Designing an antibody against a cyanobacterial ferredoxin domain

The target is a (2Fe-2S) ferredoxin domain-containing protein from Oscillatoriales.

Target sequence: MTSDSEHQILICQNRTCRQQGSAQVLANGLANFKALSISDWTIRGTGCLGHCGSGPMILILPEEICCDRVQPEDISSLIQLVLLAKNKL

Starting antibody Fv: VH: QVQLLQGGAGLLKPSETLSLTCAVYGGDFLLIELSWIRQPPGKGLEWIGEIKLTGRQNYNPSLESRISISVDTSKNQVFLRVRFVTAADTAVYFCSGHTRYLFKPEETDIWGQGTMVTVSS VL: DIVMTQSPLSLPVTPGEPASISCRSSQSLDGPDGNTYFVWYLQKPGQAPHLLIYLVSKLYSGVPGRFSGSGSGTDFTLKISRVEVEDVGVYYCMQRRDGRWTFGQGTKLEIK

In silico complex, binder last:
């Protein structure tokens, strides 16, 4: 069974999203996250999220919030916002 | 739960800068995208622009040169500025908030109360 | 640029009768993911608009079952099976296929 308490940022790697640049989004996200050295979060690729027509798609867990049309240069700002929101609860 | 409360000036002279605020309440929820939409008296809805969770701003091309949307995350406020206003900018201005959930389509169609802006002749 | 065109612009109805509103886009709203990025809003008198139907045919939370949406590509229809007095207002179609919001002109539904 999956862990419901794990915090994740999933970046769609389905063919349609990859054609829209999601491979670079993932690469930039991994590089940014490694520099932050945060141990209780994961950034990884995932399969189809069902909305690749509006890709690149990102899913934030456990909230199940998605973001569309995320460009490679946007991912660092998104990561910072997500981490800030979680720390200010 | 999440509420949007609008503020800002209602009466302007031509060439002034319109400045409006949209304050987000419901403090457990910082992951919301906001759009600005306006409606001239007796007319239809016109999308002005949005600010996405990434901080990226997308604007209506017809207004892009005069528009800026910004956010102050410490105050949970989003701002709209429209430079060099004319009578054509007279409208009710709405902010609207959305959070997109992968498996649940609801709960985030939230609109502010609207702010009437009149640009005098 | 995508243009959204509604018909009719004014729709007087008698309570209890059906109503139908059409919306046409200048370009297909179908995405390569099989989704169609088309919604309906209702603006009741003196209020902000509120979401009625999303993804062509899915009813937003709290919307009565007498409302239904259909269509694909460039042609879309909103139907009300039995109009009630509370349904008065201006109905707007809207597309987000290109990431922008483009509204139709609005259809004002009134009681005869």
């Amino acid at each position: 069974m999956t862990s419901d308490s794990e915090h994740q940022i999933l970046i769609c790697q389905n063919r349609t999203c990859r054609q829209q640049g999601s491979a670079q989004v993932l690469a930039n996200g991994l590089a940014n996250f490694k520099a932050l050295s945060i141990s209780d979060w994961t950034i990884r690729g995932t399969g189809c999220l069902g909305h690749c027509g509006s890709g690149p798609m990102i899913l934030i867990l456990p909230e199940e919030i998605c973001c569309d049309r995320v460009q490679p240069e946007d991912i660092s700002s998104l990561i910072q916002l997500v981490l800030l929101a979680k720390n200010k609860l | 739960q999440v509420q949007l409360l609008q503020g800002g000036a209602g009466l302007l002279k031509p060439s002034e800068t319109l400045s409006l605020t949209c304050a987000v309440y419901g403090g457990d929820f910082l992951l919301i995208e906001l759009s600005w939409i306006r409606q001239p008296p007796g007319k239809g809805l016109e999308w002005i622009g949005e600010i996405k969770l990434t901080g990226r701003q997308n604007y209506n091309p017809s207004l892009e040169s005069r528009i800026s949307i910004s956010v102050d995350t410490s105050k949970n406020q989003v701002f709209l500025r429209v430079r060099f206003v004319t009578a054509a900018d007279t409208a009710v201005y709405f902010c609207s908030g959305h959070t997109r959930y992968l498996f649940k389509p609801e709960e985030t169609d939230i609109w502010g109360q609207g702010t009437m802006v009149t640009v005098s002749s | 640029d995508i243009v959204m065109t509604q018909s009719p612009l004014s729709l007087p109805v008698t309570p209890g009768e059906p109503a139908s509103i059409s919306c046409r886009s200048s370009q297909s709203l179908d995405g390569p993911d099989g989704n169609t990025y088309f919604v309906w809003y209702l603006q009741k008198p003196g209020q902000a608009p509120h979401l009625l139907i999303y993804l062509v045919s899915k009813l937003y939370s709290g919307v009565p079952g007498r409302f239904s949406g259909s269509g694909s590509g460039t042609d879309f229809t909103l139907k009300i099976s039995r109009v009630e007095v509370e349904d008065v207002g201006v109905y707007y179609c809207m597309q987000r296929r290109d990431g922008r919001w483009t509204f139709g002109q609005g259809t004002k539904l009134e009681i005869k």

All structures and binding changes described here came from computer prediction, and none was measured in the lab.

The first design made the change L:R96→F (H: and L: mark the antibody's heavy and light chains, target residues have no prefix, and each chain is numbered sequentially). The arginine, in CDR-L3, only grazed R69. The mutation was predicted to spare affinity for the target, and the starting design stayed. Phenylalanine grazed R69 too, so this position probably sat too far out for its chemistry to matter much.

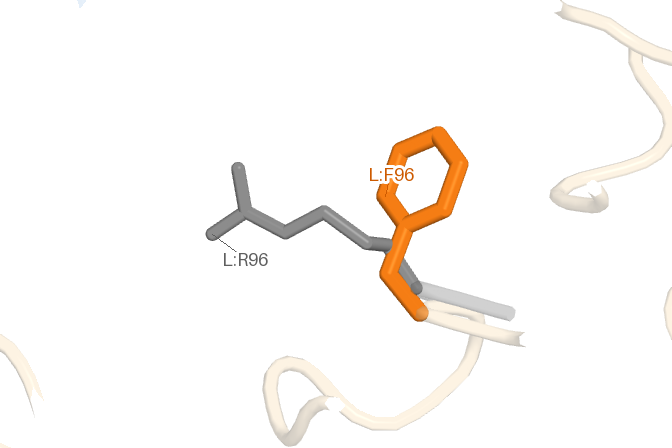
The site of L:R96→F, with no target residue close enough to draw; close-ups show the old side chain in gray, the new one in orange and target residues in blue. These views use one predicted model apiece and draw its polar contacts as dashes; the text goes by what most predictions agree on, which may be fewer bonds.

Next came H:R56→E in CDR-H2, where the arginine lay against Q71 and formed salt bridges with E73 and D74. The variant behaved as a severely compromised binder in the model and was dropped. The prediction could not place it reliably on the target. Reversing the charge probably turned attraction to this acidic patch into repulsion.

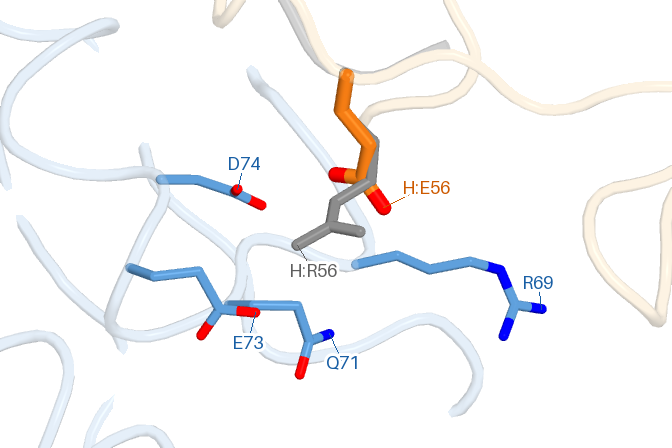
H:R56→E laid onto the earlier design's pose, with R69, Q71, E73 and D74.

L:P32→S replaced a CDR-L1 proline that rested on G53. According to the prediction, this made the binder no better or worse at holding the target, so the proline stayed. Serine just brushed T16 and G53, and H:R100 lost its hydrogen bond to H51. Neither that bond nor the proline ring seemed essential.

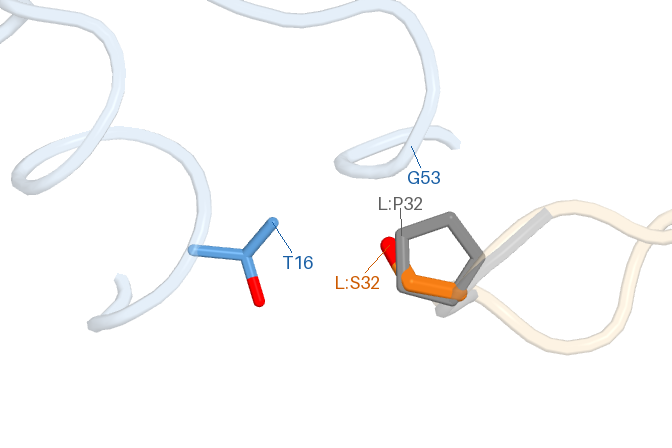
L:P32→S beside T16 and G53.

H:L53→A shortened a CDR-H2 leucine that nestled against C67 and L81. The mutation was predicted to compromise affinity and was not kept. Alanine hardly reached either residue, and nearby H:K52 lost its hydrogen bond to the D68 backbone. A methyl group was probably too small to cover this hydrophobic spot.

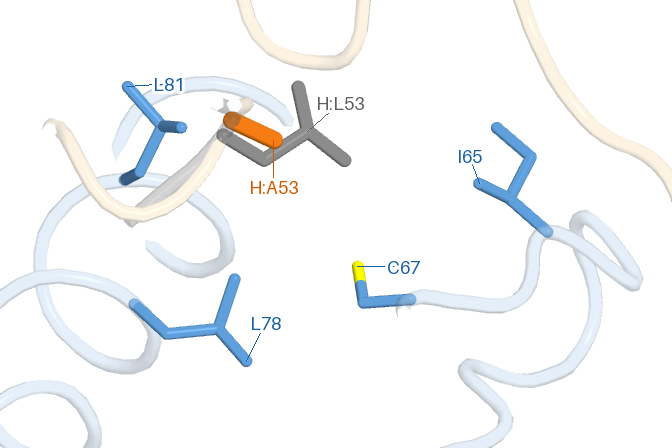
H:L53→A with I65, C67, L78 and L81.

In CDR-H3, H:T99→R swapped out a threonine that leaned on I65. The variant was modelled as a binder equivalent to the starting design, which remained the best design so far. Arginine also leaned on I65, perhaps using the hydrocarbon stretch of its side chain, while its charge found no partner on the target.

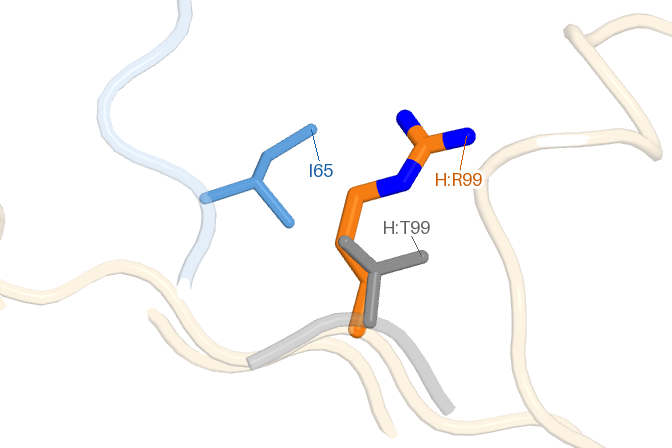
H:T99→R next to I65.

H:L53→Y put an aromatic ring in place of the leucine touching C67 and L81. According to the prediction, it made the binder worse at holding the target, and it was set aside. Tyrosine kept C67 but traded L81 for L78, and the hydrogen bonds from H:K52 to D68 and H:R100 to H51 disappeared. With alanine also falling short, the site seemed to need a particular size and shape.

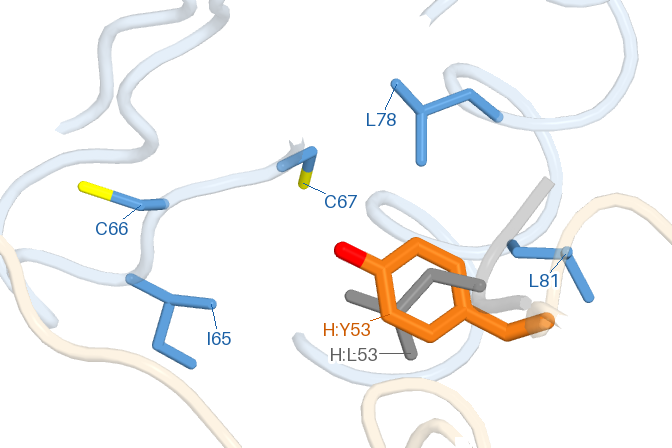
H:L53→Y among I65, C66, C67, L78 and L81.

H:L31→F enlarged a CDR-H1 leucine that contacted I65 and A85. The mutation boosted predicted affinity, and this became the best design so far. Phenylalanine kept those contacts and extended to E63 and L81, while H:R56 settled against D74 and H:R100 lost its bond to H51. The broad ring likely covered more of the greasy surface where the target's I65 strand meets its L81 helix.

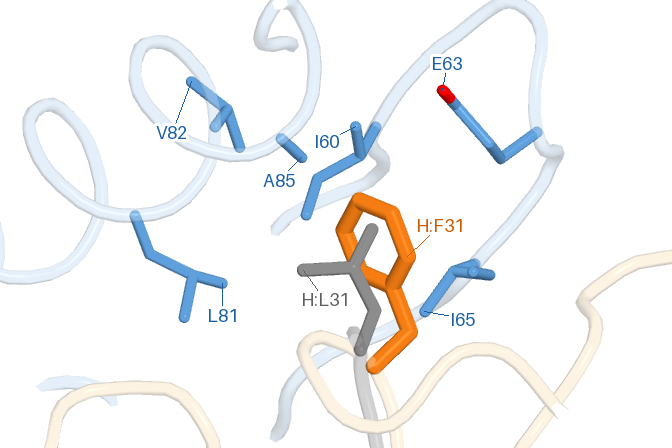
H:L31→F with I60, E63, I65, L81, V82 and A85.

With H:F31 in place, L:D33→N neutralized a CDR-L1 aspartate that touched H51, C52 and G53 and hydrogen-bonded to the G53 backbone. The variant behaved as a binder on a par with the best design so far in the model, and was not adopted. Asparagine shifted to G50, while L:P32 and L:Y37 picked up H51. These new contacts may have made up for the lost ones.

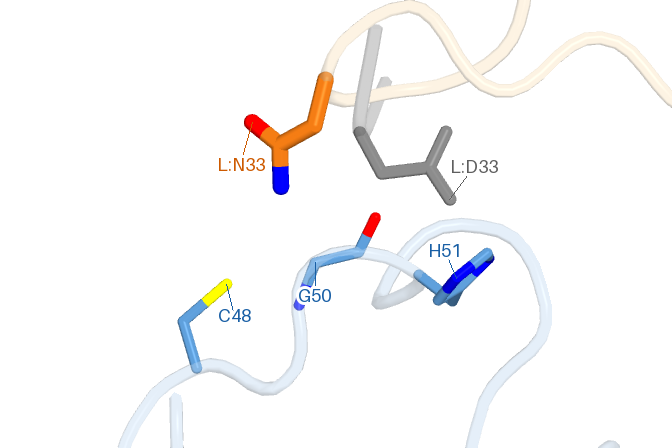
L:D33→N near C48, G50 and H51, with the old binder laid onto the new pose.

H:F103→Y added a hydroxyl to a CDR-H3 ring that lay against E64. According to the prediction, the binder held the target about as well as before, so phenylalanine stayed. Tyrosine made the same contact and gained no hydrogen bond, suggesting that the shared ring was what counted.

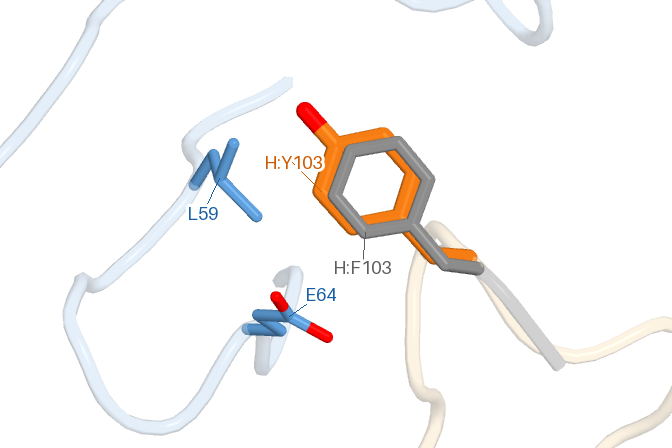
H:F103→Y beside L59 and E64.

H:L53→R brought a positive charge to the leucine's place against C67 and L81. The mutation was predicted to compromise affinity badly and was discarded. Arginine still touched both residues, but H:L30 lost L84 and H:F31 lost A85. A long, charged side chain was probably costly to bury here, and may have nudged CDR-H1 away from the helix.

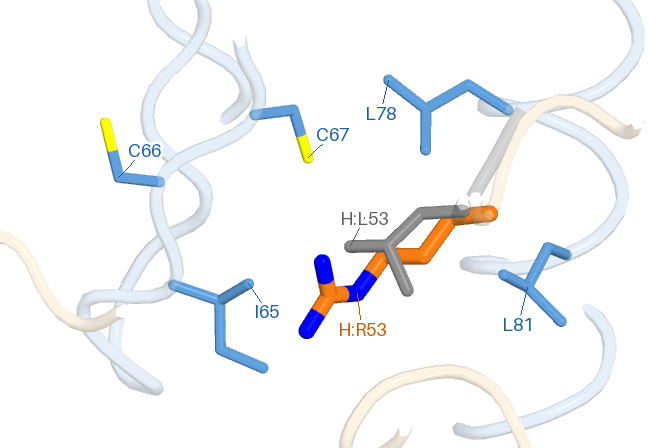
H:L53→R with I65, C66, C67, L78 and L81.

H:T99→G removed the side chain resting on I65. The variant was modelled as a compromised binder, and threonine was retained. Glycine had no lasting contact with the target, and L:Y37 lost its hydrogen bond to S54. Since arginine had been tolerated, the position may simply need a side chain to reach I65 or to keep CDR-H3 from becoming too flexible.

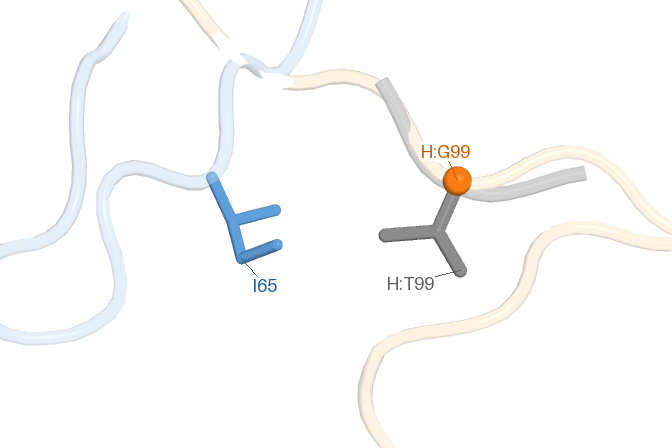
H:T99→G next to I65.

H:T54→Y replaced a CDR-H2 threonine that touched V70, D74 and L78. According to the prediction, this made the binder better at holding the target, and it joined H:F31 in the best design so far. Tyrosine kept the old contacts, added C67, and hydrogen-bonded to the backbone of D68 and R69. Elsewhere, H:R100 regained H51 but gave up its salt bridge with D68. The site likely suited a ring that could fill hydrophobic space while offering a polar tip to the backbone.

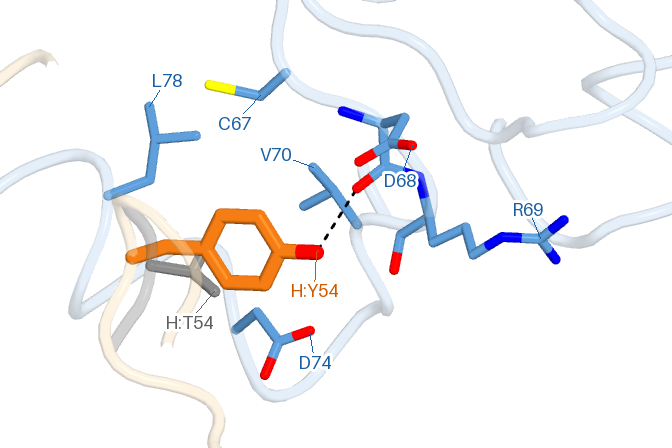
H:T54→Y with C67, D68, R69, V70, D74 and L78.

On that background, H:L53→F changed the neighboring leucine, which now contacted only C67. The mutation lowered predicted affinity and was left out. Phenylalanine reached C67, L78, L81 and V82, but H:F31 lost L81 and A85, and H:L30 lost L84. The ring apparently won its contacts at the expense of CDR-H1, another sign that leucine was the better fit.

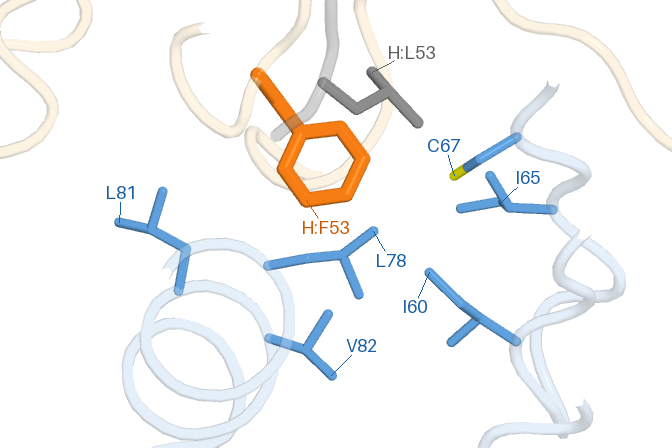
H:L53→F among I60, I65, C67, L78, L81 and V82.

H:K52→R exchanged one positive residue for another at a CDR-H2 salt bridge with D68. In the model, the variant behaved as a much poorer binder, so lysine stayed. Arginine kept the bridge and added a hydrogen bond to the D68 backbone, but came close to the positive R69. H:L30 also lost L81 and L84, and H:F31 lost A85. Repulsion and extra bulk may together have shifted the antibody.

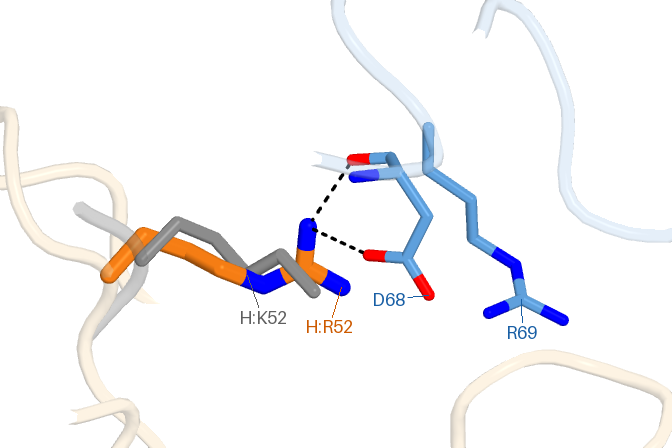
H:K52→R beside D68 and R69.

H:N58→Q lengthened a CDR-H2 asparagine that had no persistent contact with the target. According to the prediction, it made the binder far worse at holding the target, and it was dropped. Glutamine made no lasting contact either, and the scattered gains and losses elsewhere do not explain so large a fall. The asparagine may help to shape its loop.

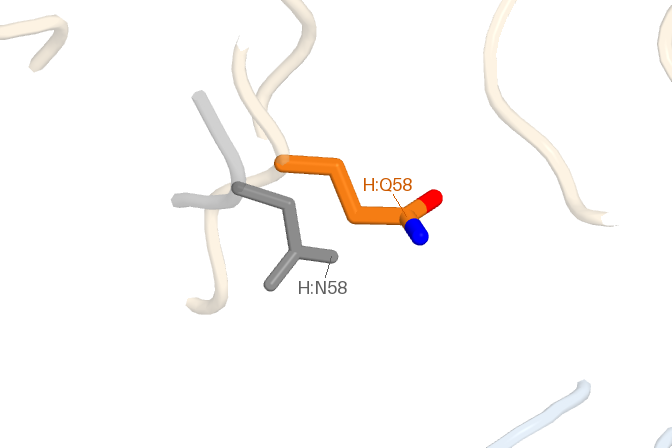
The site of H:N58→Q, with no target residue near enough to draw.

H:F31→L restored the original leucine while keeping H:Y54, removing the ring that spanned E63, I65, L81 and A85. The mutation was computed to compromise affinity, and phenylalanine remained. Leucine held on to I65 alone, which suggested that the ring's wider reach still mattered with the tyrosine present.

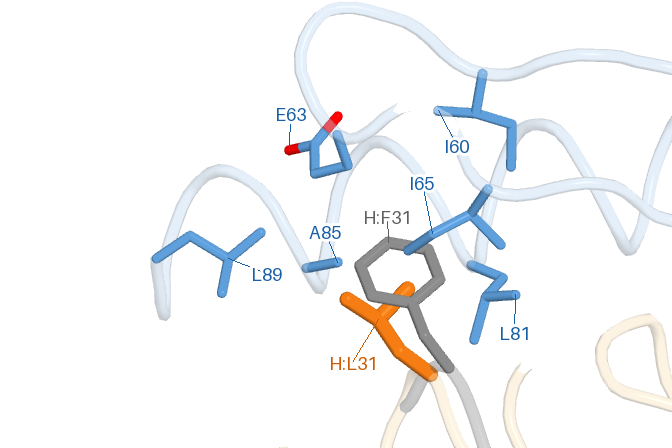
H:F31→L with I60, E63, I65, L81, A85 and L89.

L:G31→H gave a side chain to a CDR-L1 glycine that made no regular contact with the target. The variant was predicted to be a weaker binder and was not kept. Histidine touched G53, but H:R100 lost its hold on H51 and its side-on contact with C66, turning toward D68 instead. The added bulk may have disturbed the fit of the neighboring loops.

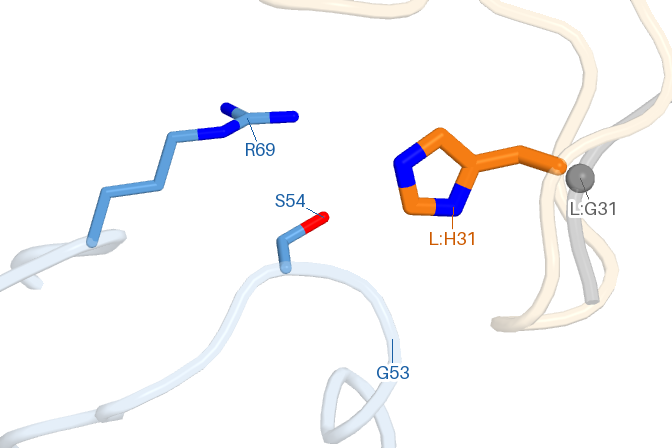
L:G31→H near G53, S54 and R69, with the old binder laid onto the new pose.

The best design overall carried H:L31→F and H:T54→Y. It was predicted to bind far better than the starting antibody, although confidence in its modelled interface was only moderate.

Final design: VH: QVQLLQGGAGLLKPSETLSLTCAVYGGDFLFIELSWIRQPPGKGLEWIGEIKLYGRQNYNPSLESRISISVDTSKNQVFLRVRFVTAADTAVYFCSGHTRYLFKPEETDIWGQGTMVTVSS VL: DIVMTQSPLSLPVTPGEPASISCRSSQSLDGPDGNTYFVWYLQKPGQAPHLLIYLVSKLYSGVPGRFSGSGSGTDFTLKISRVEVEDVGVYYCMQRRDGRWTFGQGTKLEIK

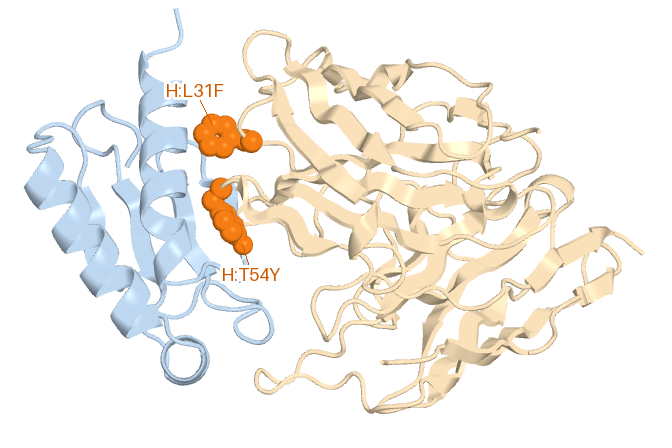
The whole final complex, with the target in pale blue, the antibody in pale orange and the side chains that differ from the start as orange spheres.

For this target, the predictions favor a binder that covers the hydrophobic surface formed by I65, C67, V70, L78, L81 and A85. That meant phenylalanine at H:31, tyrosine at H:54 with its hydrogen bonds to the target backbone, and a medium-sized leucine at H:53. Beside this surface, they favor positive charges facing the acidic residues: arginine at H:56 for E73 and D74, and lysine specifically at H:52 for D68. In the final model, CDR-H3 also paired with the target strand through backbone hydrogen bonds from H:R100 to C66 and H:L102 to E64, though neither binder residue was varied. H:99 did best with a side chain against I65.

The predictions argue against a negative charge at H:56, arginine at H:52, glycine at H:99, and tiny, aromatic or charged residues at H:53. They also favor leaving H:N58 and L:G31 alone, even though neither steadily touched the target. L:32, L:33, L:96 and H:103 each tolerated the substitution tried, without a gain. Extra contacts at a changed residue were no guarantee of better predicted binding, particularly when they pulled H:L30 and H:F31 away from the target's helix.